# Designing a minibinder against a DUF4440 domain-containing protein

The target is a DUF4440 domain-containing protein from Pseudomonadota.

Target sequence: MDAALPRELVGLELALLEPVLRASSERVADLLDDAFLEFGTSGRRFDKHAVLHALSVEVSWFADRVFDMDAQLLAPDLAQLRDRSERSGRDEPPRQTLRSSLWQRWDGQWRMLFHQGTPIPGVV

Starting binder sequence: MSIIEILQKEFKELVEEYGSKNKEGLKSLLEPVYRDFMAGKFDEEEEEEAVELAKKIKSLLAQ

Folding the sequences together gives this model.
Amino acid sequence: MDAALPRELVGLELALLEPVLRASSERVADLLDDAFLEFGTSGRRFDKHAVLHALSVEVSWFADRVFDMDAQLLAPDLAQLRDRSERSGRDEPPRQTLRSSLWQRWDGQWRMLFHQGTPIPGVV
Amino acid sequence: MSIIEILQKEFKELVEEYGSKNKEGLKSLLEPVYRDFMAGKFDEEEEEEAVELAKKIKSLLAQ
């Protein structure tokens, strides 16, 4: 098994969190499969078009940190990435999310096929 | 009034009073636009209005 492949996939996942990349819908679209589906933390489902439109309303001052990233090849052209993210905003407690993504390789190129975030409840 | 109409009204009032100078107010307005969009609180037509509003807010924040 190629030990460099998990590092490559982690790099792609982290790139999708970068503000400069997220400002380009074309670059984000290149990293998403055409059948992409996301189950958002609110319970809303997003297909590829909906996620790309959501970039237009996205706020840039939320800071994202990622912890415990783990990448697992399930098959030669299929990988699952898992992590915990923390989002900080203006004068609000950090919000945490457990995340899982599926990446699939087509014609030598990895694209995200599925993403799901599960919010971790905060302390009241 | 609908959620999007309330946000549009607040935007108009903020710009009329401050133009682009009240950056904190503009940020405080964009956050609920984003939050409500991501929660699916807008129907199809309202999502287009929310995207347009967000673009206007972001344009003023960049000034």
């Amino acid at each position: 098994m190629d030990a460099a492949l998990p590092r490559e996939l982690v790099g792609l996942e982290l790139a999708l969190l970068e503000p400069v990349l997220r400002a380009s819908s074309e670059r984000v679209a290149d990293l998403l499969d055409d059948a992409f589906l996301e189950f958002g933390t609110s319970g809303r489902r997003f297909d590829k078009h909906a996620v790309l439109h959501a970039l237009s309303v996205e706020v840039s001052w939320f800071a994202d940190r990622v912890f415990d990233m783990d990448a697992q090849l399930l098959a030669p052209d299929l990988a699952q990435l898992r992590d915990r993210s923390e989002r900080s905003g203006r004068d609000e407690p950090p919000r945490q999310t457990l995340r899982s993504s599926l990446w699939q390789r087509w014609d030598g190129q990895w694209r995200m096929l599925f993403h799901q975030g599960t919010p971790i409840p905060g302390v009241v | 009034m609908s959620i999007i109409e309330i946000l549009q009204k607040e935007f108009k009032e903020l710009v009329e009073e401050y133009g682009s100078k009240n950056k904190e107010g503009l940020k405080s307005l964009l956050e609920p636009v984003y939050r409500d969009f991501m929660a699916g609180k807008f129907d199809e037509e309202e999502e287009e209005e929310a995207v347009e509003l967000a673009k206007k807010i972001k344009s003023l924040l960049a000034q």

All structures and binding effects described here are computed predictions, not measurements.

## Helix 2 and the target's Trp61 and Arg90

Q: Mutant 1 makes Leu30Phe and Pro32Ala in the binder's helix 2. Leu30 rests against the target's Val59 and Trp61, while Pro32 has no lasting contact. Is the pair expected to enhance or reduce affinity?

A: It is expected to enhance affinity greatly. Phe30 keeps both contacts and adds the target's Val57 and Glu58, and binder Glu31 gains Val59. Binder Ala54 loses its packing on Val57, and Lys58 loses backbone hydrogen bonds to Leu55 and Glu58. The larger ring probably covers the loop better, while replacing proline may steady the helix. Both mutations carry forward into the parent sequence, the best design so far, against which each mutant is compared.

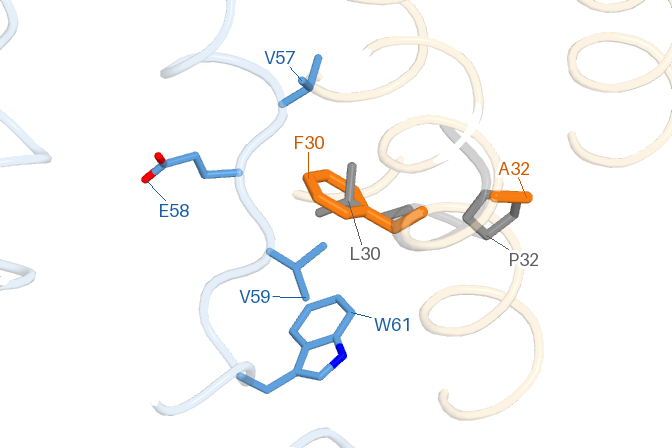
Leu30Phe and Pro32Ala with target Val57, Glu58, Val59 and Trp61, showing old side chains in gray, new ones in orange and target residues in blue. Dashes in these pictures mark polar contacts in a single prediction; some don't hold up in repeat predictions, and the text doesn't count them.

Q: Mutant 2 makes Glu24Pro and Phe37Tyr in helix 2. Glu24 forms a salt bridge with the target's Arg90, close to the like-charged Asp91. Phe37 packs against target His53, Ala54 and Val57, and its backbone hydrogen-bonds to Arg44. What is predicted for complex formation?

A: It is predicted to be strongly disfavoured. Pro24 only grazes Arg90, and Tyr37 loses His53 while keeping the other contacts. The missing salt bridge, a proline in the helix or the added hydroxyl could each contribute.

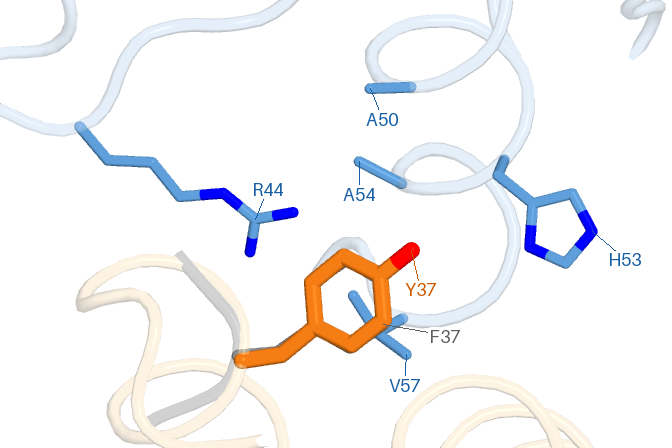
Phe37Tyr with target Arg44, His53, Ala54 and Val57.

Q: Mutant 3 makes Glu31Arg in helix 2 and Glu48Pro in helix 3. Glu31 lies against the target's Val59, Trp61 and Phe62, hydrogen-bonds to Trp61 and pairs with Arg90. Glu48 hydrogen-bonds to target His53. Is this a worse binder than the parent sequence?

A: Yes, it is predicted to bind far worse, and no reliable bound structure emerges. Arg31 would probably repel Arg90, and proline may distort helix 3.

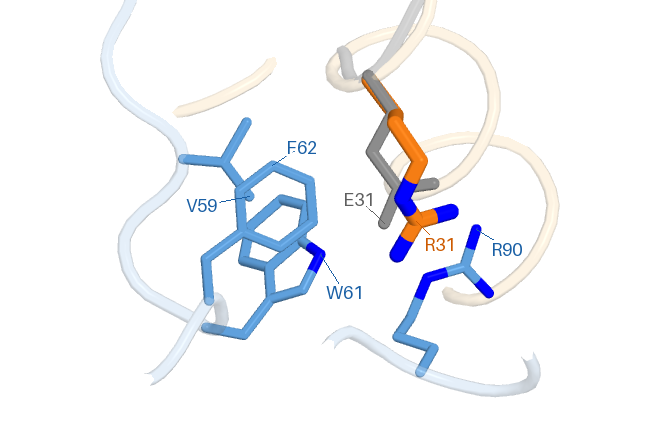
Glu31Arg overlaid on the parent pose, with target Val59, Trp61, Phe62 and Arg90.

## Polar and aromatic contacts across helices 2 and 3

Q: Mutant 4 makes Glu47Met and Lys58Met in helix 3. Glu47 forms a salt bridge with the target's Arg44, and Lys58 hydrogen-bonds to the backbone of target Ser56. Should affinity rise or fall?

A: It is expected to fall sharply, with the binder's placement left uncertain. Methionine can replace neither polar interaction, which plausibly weakens the hold of helix 3.

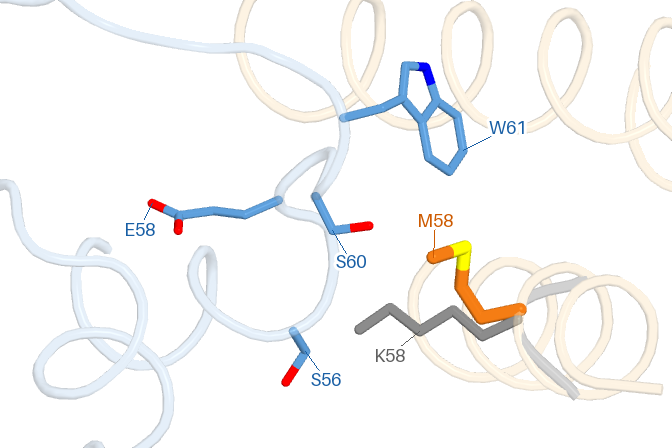
Lys58Met overlaid on the parent pose, with target Ser56, Glu58, Ser60 and Trp61.

Q: Mutant 5 makes Glu24Gln and Glu31Asp. Both glutamates pair with the target's Arg90, and Glu31 also contacts the loop around Trp61. How should complex formation respond?

A: It is predicted to be heavily disfavoured, and no convincing complex forms in the model. Gln24 lacks the charge. Asp31 keeps it but is one carbon shorter, perhaps too short to reach both Arg90 and Trp61.

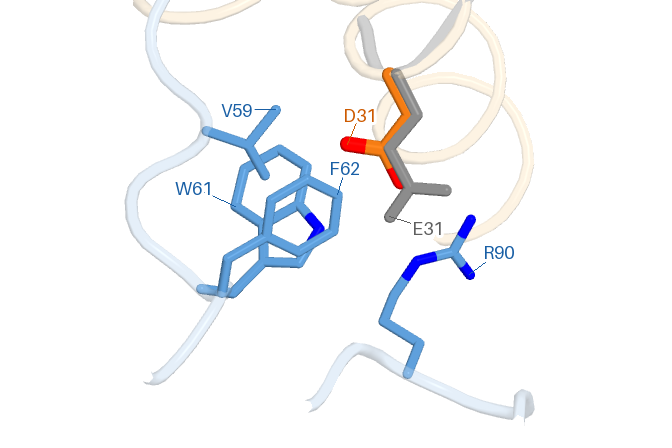
Glu31Asp overlaid on the parent pose, with target Val59, Trp61, Phe62 and Arg90.

Q: Mutant 6 makes Tyr34Phe and Phe37Tyr in helix 2. Tyr34 packs against the target's Val57, Glu58, Val59 and Phe62 and hydrogen-bonds to Arg87. Phe37 sits against target His53, Ala54 and Val57. Does this bind worse than the parent sequence?

A: Yes, much worse by prediction, with no dependable pose. Phe34 has no hydroxyl for Arg87, while Tyr37 brings one into a largely nonpolar contact. Tyr37 also appears in mutant 2, which casts suspicion on it without isolating it.

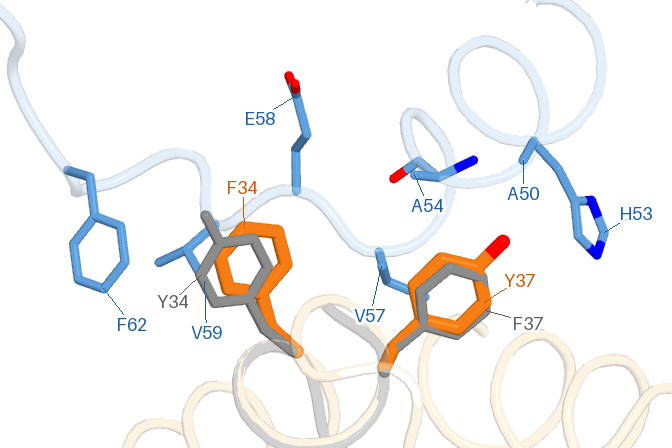
Tyr34Phe and Phe37Tyr overlaid on the parent pose, with target His53, Ala54, Val57, Val59 and Phe62.

Q: Mutant 7 makes Ala39Gly in helix 2 and Glu47Thr in helix 3. Ala39 just brushes the target's Ser42 and Arg44, and Glu47 pairs with Arg44. Is this expected to enhance or reduce affinity?

A: A large reduction is expected. Gly39 grazes Ser42, and Thr47 gives up the salt bridge for a faint contact with target His53. Binder Glu48 loses His53 and Val51 loses Ser56, though Ala54 regains Val57. Losing the charge pair may shift helix 3, and glycine may loosen helix 2.

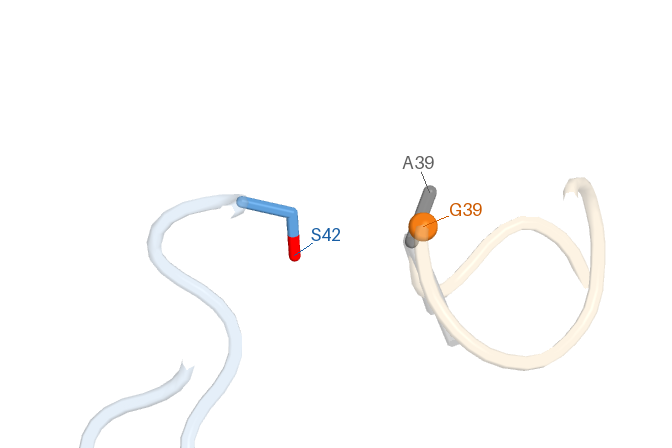
Ala39Gly with target Ser42.

Q: Mutant 8 makes Glu31Ile and Ala54Asn. Glu31 bonds to the target's Trp61 and Arg90, while binder Ala54, in helix 3, lightly touches target Ser56 and Val57. What is predicted for complex formation?

A: It is predicted to be strongly disfavoured, and the binding mode is unresolved. Isoleucine offers nonpolar surface but can make neither of Glu31's polar bonds. Asn54 may also crowd Val57.

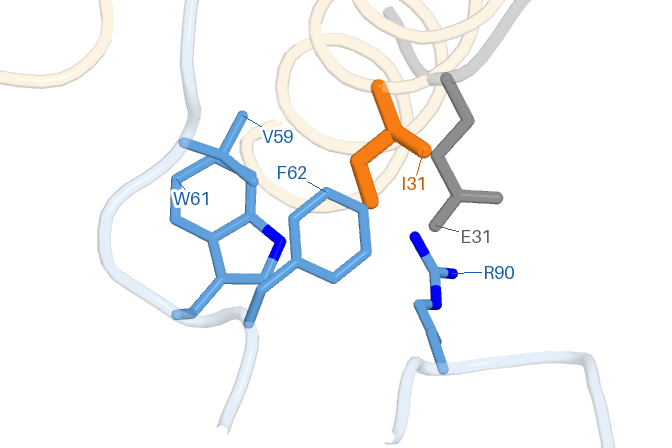
Glu31Ile with target Val59, Trp61, Phe62 and Arg90.

Q: Mutant 9 makes Glu31Asp and Glu48Ala. Glu31 links the target's Trp61 and Arg90, and Glu48 hydrogen-bonds to target His53. Is this a worse binder than the parent sequence?

A: Yes, it is predicted to be far worse, without a trustworthy pose. Alanine cannot hydrogen-bond to His53 through its side chain. Asp31 now accompanies a large loss with two different partners, suggesting that length matters here as well as charge.

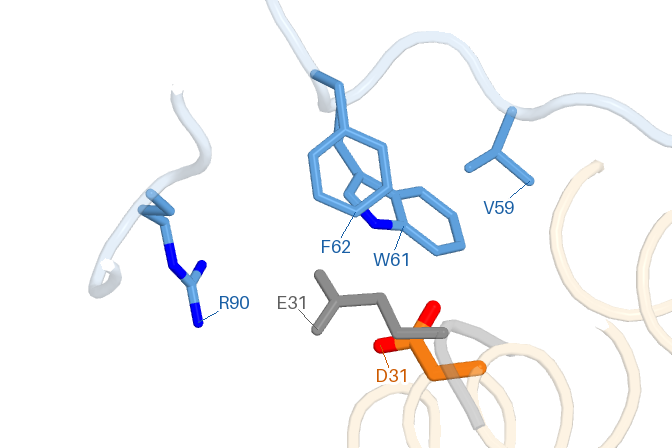
Glu31Asp with target Val59, Trp61, Phe62 and Arg90.

## Packing along the target's helix, loop and strand

Q: Mutant 10 makes Phe30Lys and Phe37Leu. Phe30 covers the target's Val57, Glu58, Val59 and Trp61, and Phe37 covers His53, Ala54 and Val57. Should affinity rise or fall?

A: It is expected to fall steeply, and the binder finds no well-defined position. Removing both rings probably strips away much of the nonpolar packing around Val57.

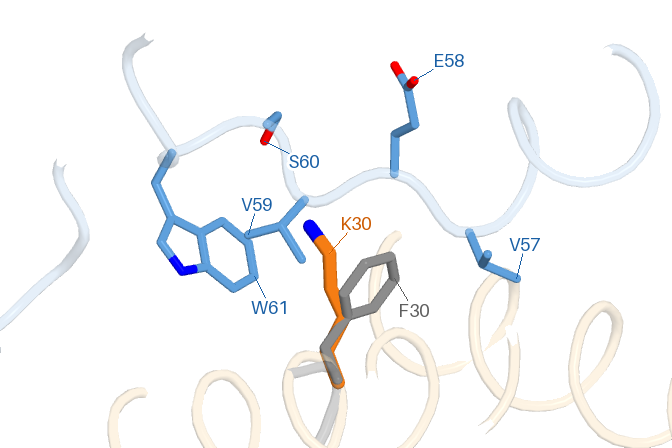
Phe30Lys overlaid on the parent pose, with target Val57, Glu58, Val59 and Trp61.

Q: Mutant 11 makes Ala39Val and Ala54Gly. Binder Ala39 skims the target's Ser42 and Arg44, and binder Ala54 skims Ser56 and Val57. How should complex formation respond?

A: It is predicted to be disfavoured. Val39 now packs against Ser42 and binder Val51 gains target His53, while Gly54 has no lasting contact. These contacts do not readily explain the loss, although both new residues suit helices less well than alanine.

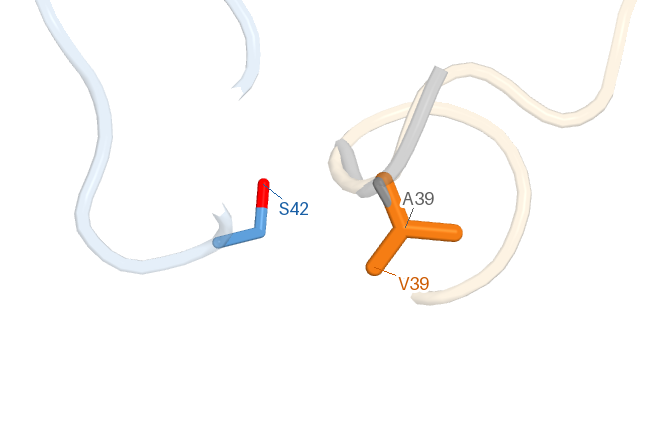
Ala39Val with target Ser42.

Q: Mutant 12 makes Phe30Lys and Glu48Met. Phe30 lies along the target's Val57, Glu58, Val59 and Trp61, and Glu48 hydrogen-bonds to His53. Does this bind worse than the parent sequence?

A: Yes, it is predicted to bind worse. Lys30 keeps Trp61 and hydrogen-bonds to the Glu58 backbone but loses both valines, and Met48 hardly reaches His53. Binder Lys58 loses its bond to Ser56, while Ala54 regains Val57. Lysine seems only a partial substitute for the ring. Since a pose survives here, Phe37Leu may have contributed to the larger loss in mutant 10.

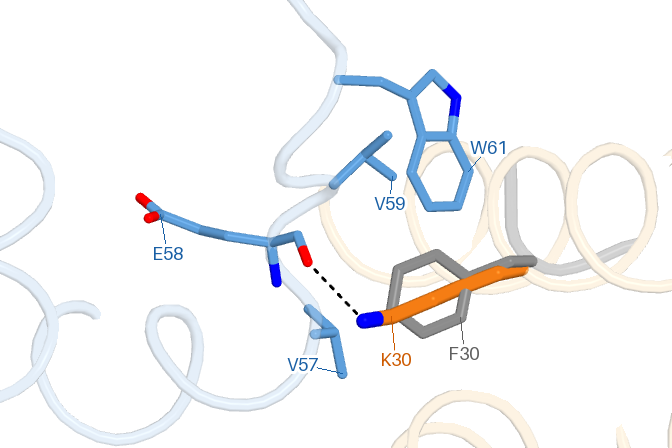
Phe30Lys with target Val57, Glu58, Val59 and Trp61.

Q: Mutant 13 makes Glu24Asp and Met38Ser in helix 2. Glu24 pairs with the target's Arg90. Met38 packs against target Phe46, and its backbone hydrogen-bonds to Ser42. Is this expected to enhance or reduce affinity?

A: It is expected to reduce affinity greatly, leaving no credible complex. Serine is probably too small and polar to cover Phe46, and Asp24 may fall short of Arg90.

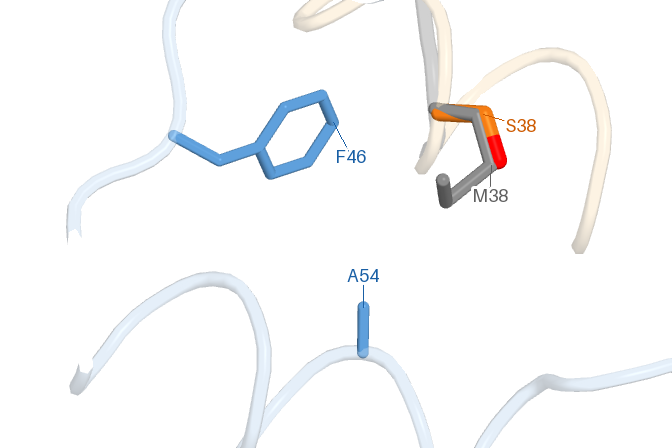
Met38Ser overlaid on the parent pose, with target Phe46 and Ala54.

## Around the target's Arg90 and Val57

Q: Mutant 14 makes Lys27Met in helix 2 and Glu48Leu in helix 3. Lys27 lies against the target's Trp61 and Arg90, and Glu48 hydrogen-bonds to His53. What is predicted for complex formation?

A: It is predicted to be disfavoured. Met27 keeps both contacts and binder Ala54 regains Val57, but Leu48 only brushes His53. The lost hydrogen bond is a plausible cause, as in mutant 12, though removing the charge of Lys27 may also matter.

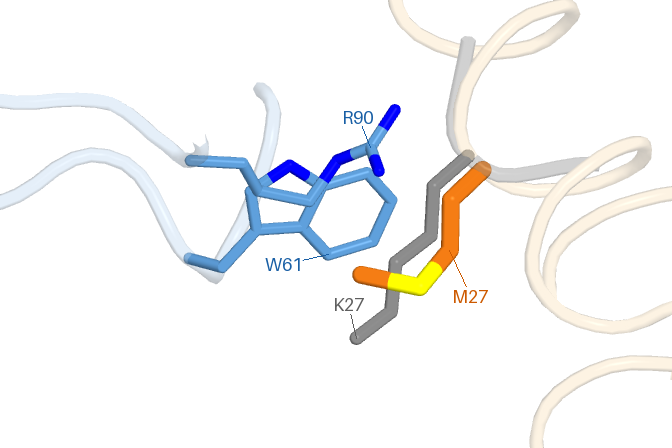
Lys27Met with target Trp61 and Arg90.

Q: Mutant 15 makes Tyr34Lys and Lys58Asn. Tyr34 contacts the target's Val57, Glu58, Val59, Phe62 and Arg87, and Lys58 bonds to the backbone of target Ser56. Is this a worse binder than the parent sequence?

A: Yes, far worse in the prediction, with no settled pose. Lys34 would bring positive charge near Arg87, and Asn58 may be too short to reach Ser56.

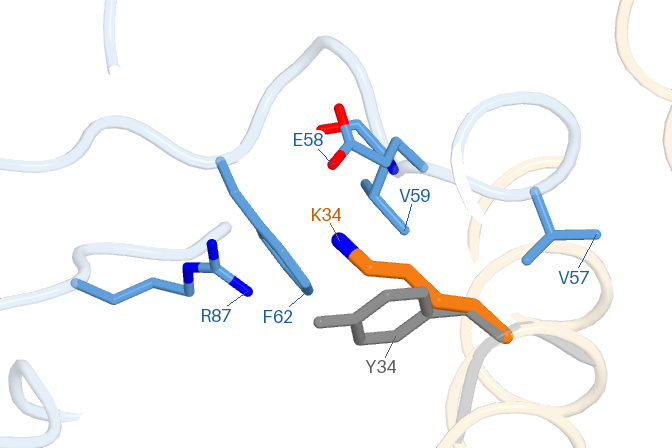
Tyr34Lys overlaid on the parent pose, with target Val57, Glu58, Val59, Phe62 and Arg87.

Q: Mutant 16 makes Glu24Asp and Glu31Ile. Both glutamates form salt bridges with the target's Arg90, and Glu31 also hydrogen-bonds to Trp61. Should affinity rise or fall?

A: A large fall is expected, and the bound arrangement is uncertain. Shortening one acid and removing the other probably leaves Arg90 poorly paired.

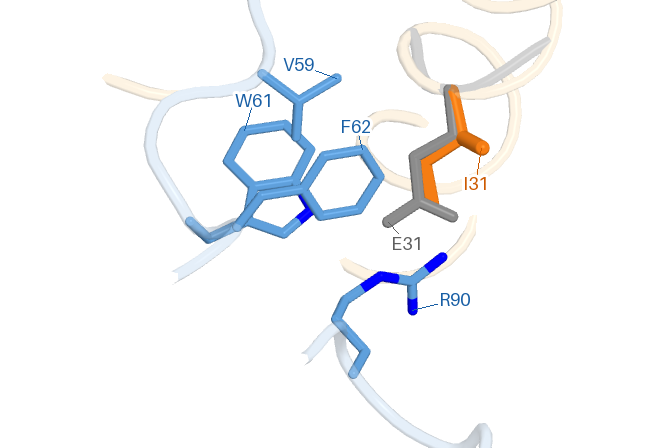
Glu31Ile overlaid on the parent pose, with target Val59, Trp61, Phe62 and Arg90.

Q: Mutant 17 makes Lys27Arg and Glu47Lys. Lys27 rests on the target's Trp61 and Arg90, and Glu47 pairs with Arg44. How should complex formation respond?

A: It is predicted to be heavily disfavoured, with no reliable placement. Lys47 likely turns attraction to Arg44 into repulsion, and the bulkier Arg27 may sit poorly beside Arg90.

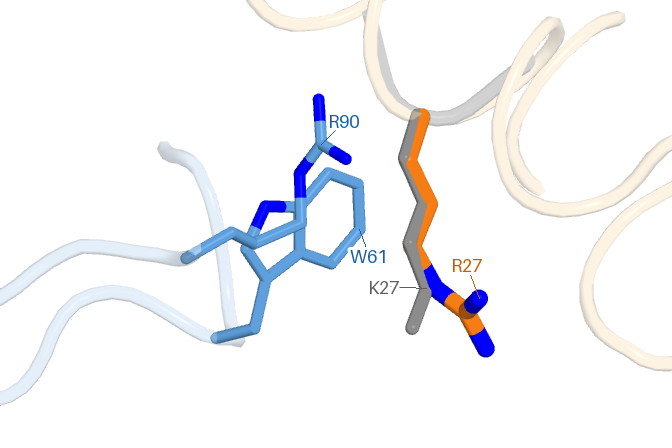
Lys27Arg overlaid on the parent pose, with target Trp61 and Arg90.

Q: Mutant 18 makes Ser28Asp and Tyr34Ser in helix 2. Ser28 hydrogen-bonds to the target's Arg90. Tyr34 packs against target Val57, Glu58, Val59 and Phe62 and hydrogen-bonds to Arg87. Does this bind worse than the parent sequence?

A: No, it is predicted to bind better, and both mutations carry forward. Asp28 forms a salt bridge with Arg90, joining Glu24 and Glu31. Ser34 gives up the ring's contacts but hydrogen-bonds to the Val57 backbone, and binder Ala54 regains packing on Val57. The added acid, the new hydrogen bond or both may explain the gain. Tyr34 appears dispensable in this setting, so the losses in mutants 6 and 15 may owe much to the partner mutations.

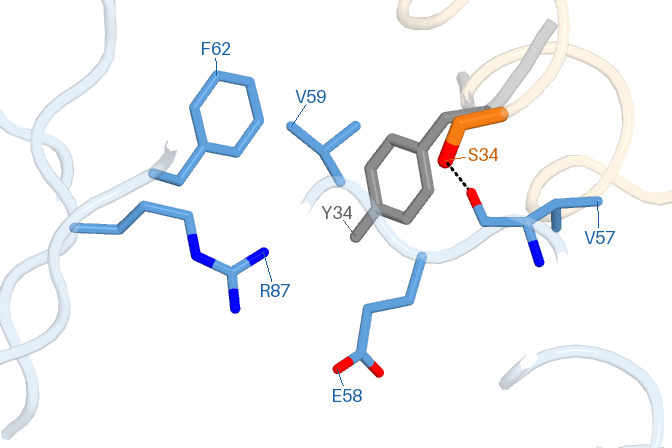
Tyr34Ser with target Val57, Glu58, Val59, Phe62 and Arg87.

## The whole interface

Mutant 18 is the best design overall, carrying Ser28Asp, Leu30Phe, Pro32Ala and Tyr34Ser. Its interface is modelled with confidence, and it is predicted to bind far better than the starting design.

Final binder sequence: MSIIEILQKEFKELVEEYGSKNKEGLKDLFEAVSRDFMAGKFDEEEEEEAVELAKKIKSLLAQ

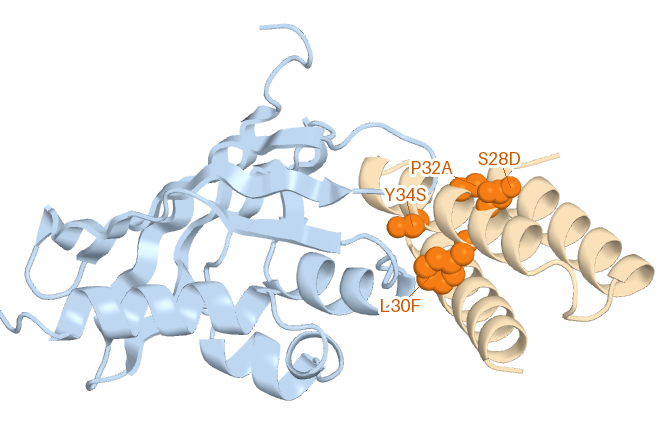
The final complex, with the target in pale blue, the binder in pale orange and side chains that differ from the start as orange spheres.

Because the mutations come in pairs, each preference at a single position is an inference. Around the target's Arg90, the predictions favour a cluster of binder acids: Glu24, Asp28 and Glu31. Glutamate at 31 has the most support, since it also engages Trp61 and every mutant replacing it lacks a reliable pose.

For packing, they favour phenylalanine at binder positions 30 and 37, covering the target from His53 to Trp61, with Met38 against Phe46 and Lys27 against Trp61 and Arg90. Position 34 can be small and polar, at least alongside Asp28. On helix 3, they favour Glu47 for the target's Arg44, Glu48 for His53 and Lys58 for the Ser56 backbone, with Val51, Ala54 and Leu61 adding nonpolar contacts.

The predictions argue against shortening, neutralising or reversing the acids that face the target's arginines, replacing either phenylalanine, trading the polar contacts of helix 3 for nonpolar ones, and putting proline or glycine into the binding helices.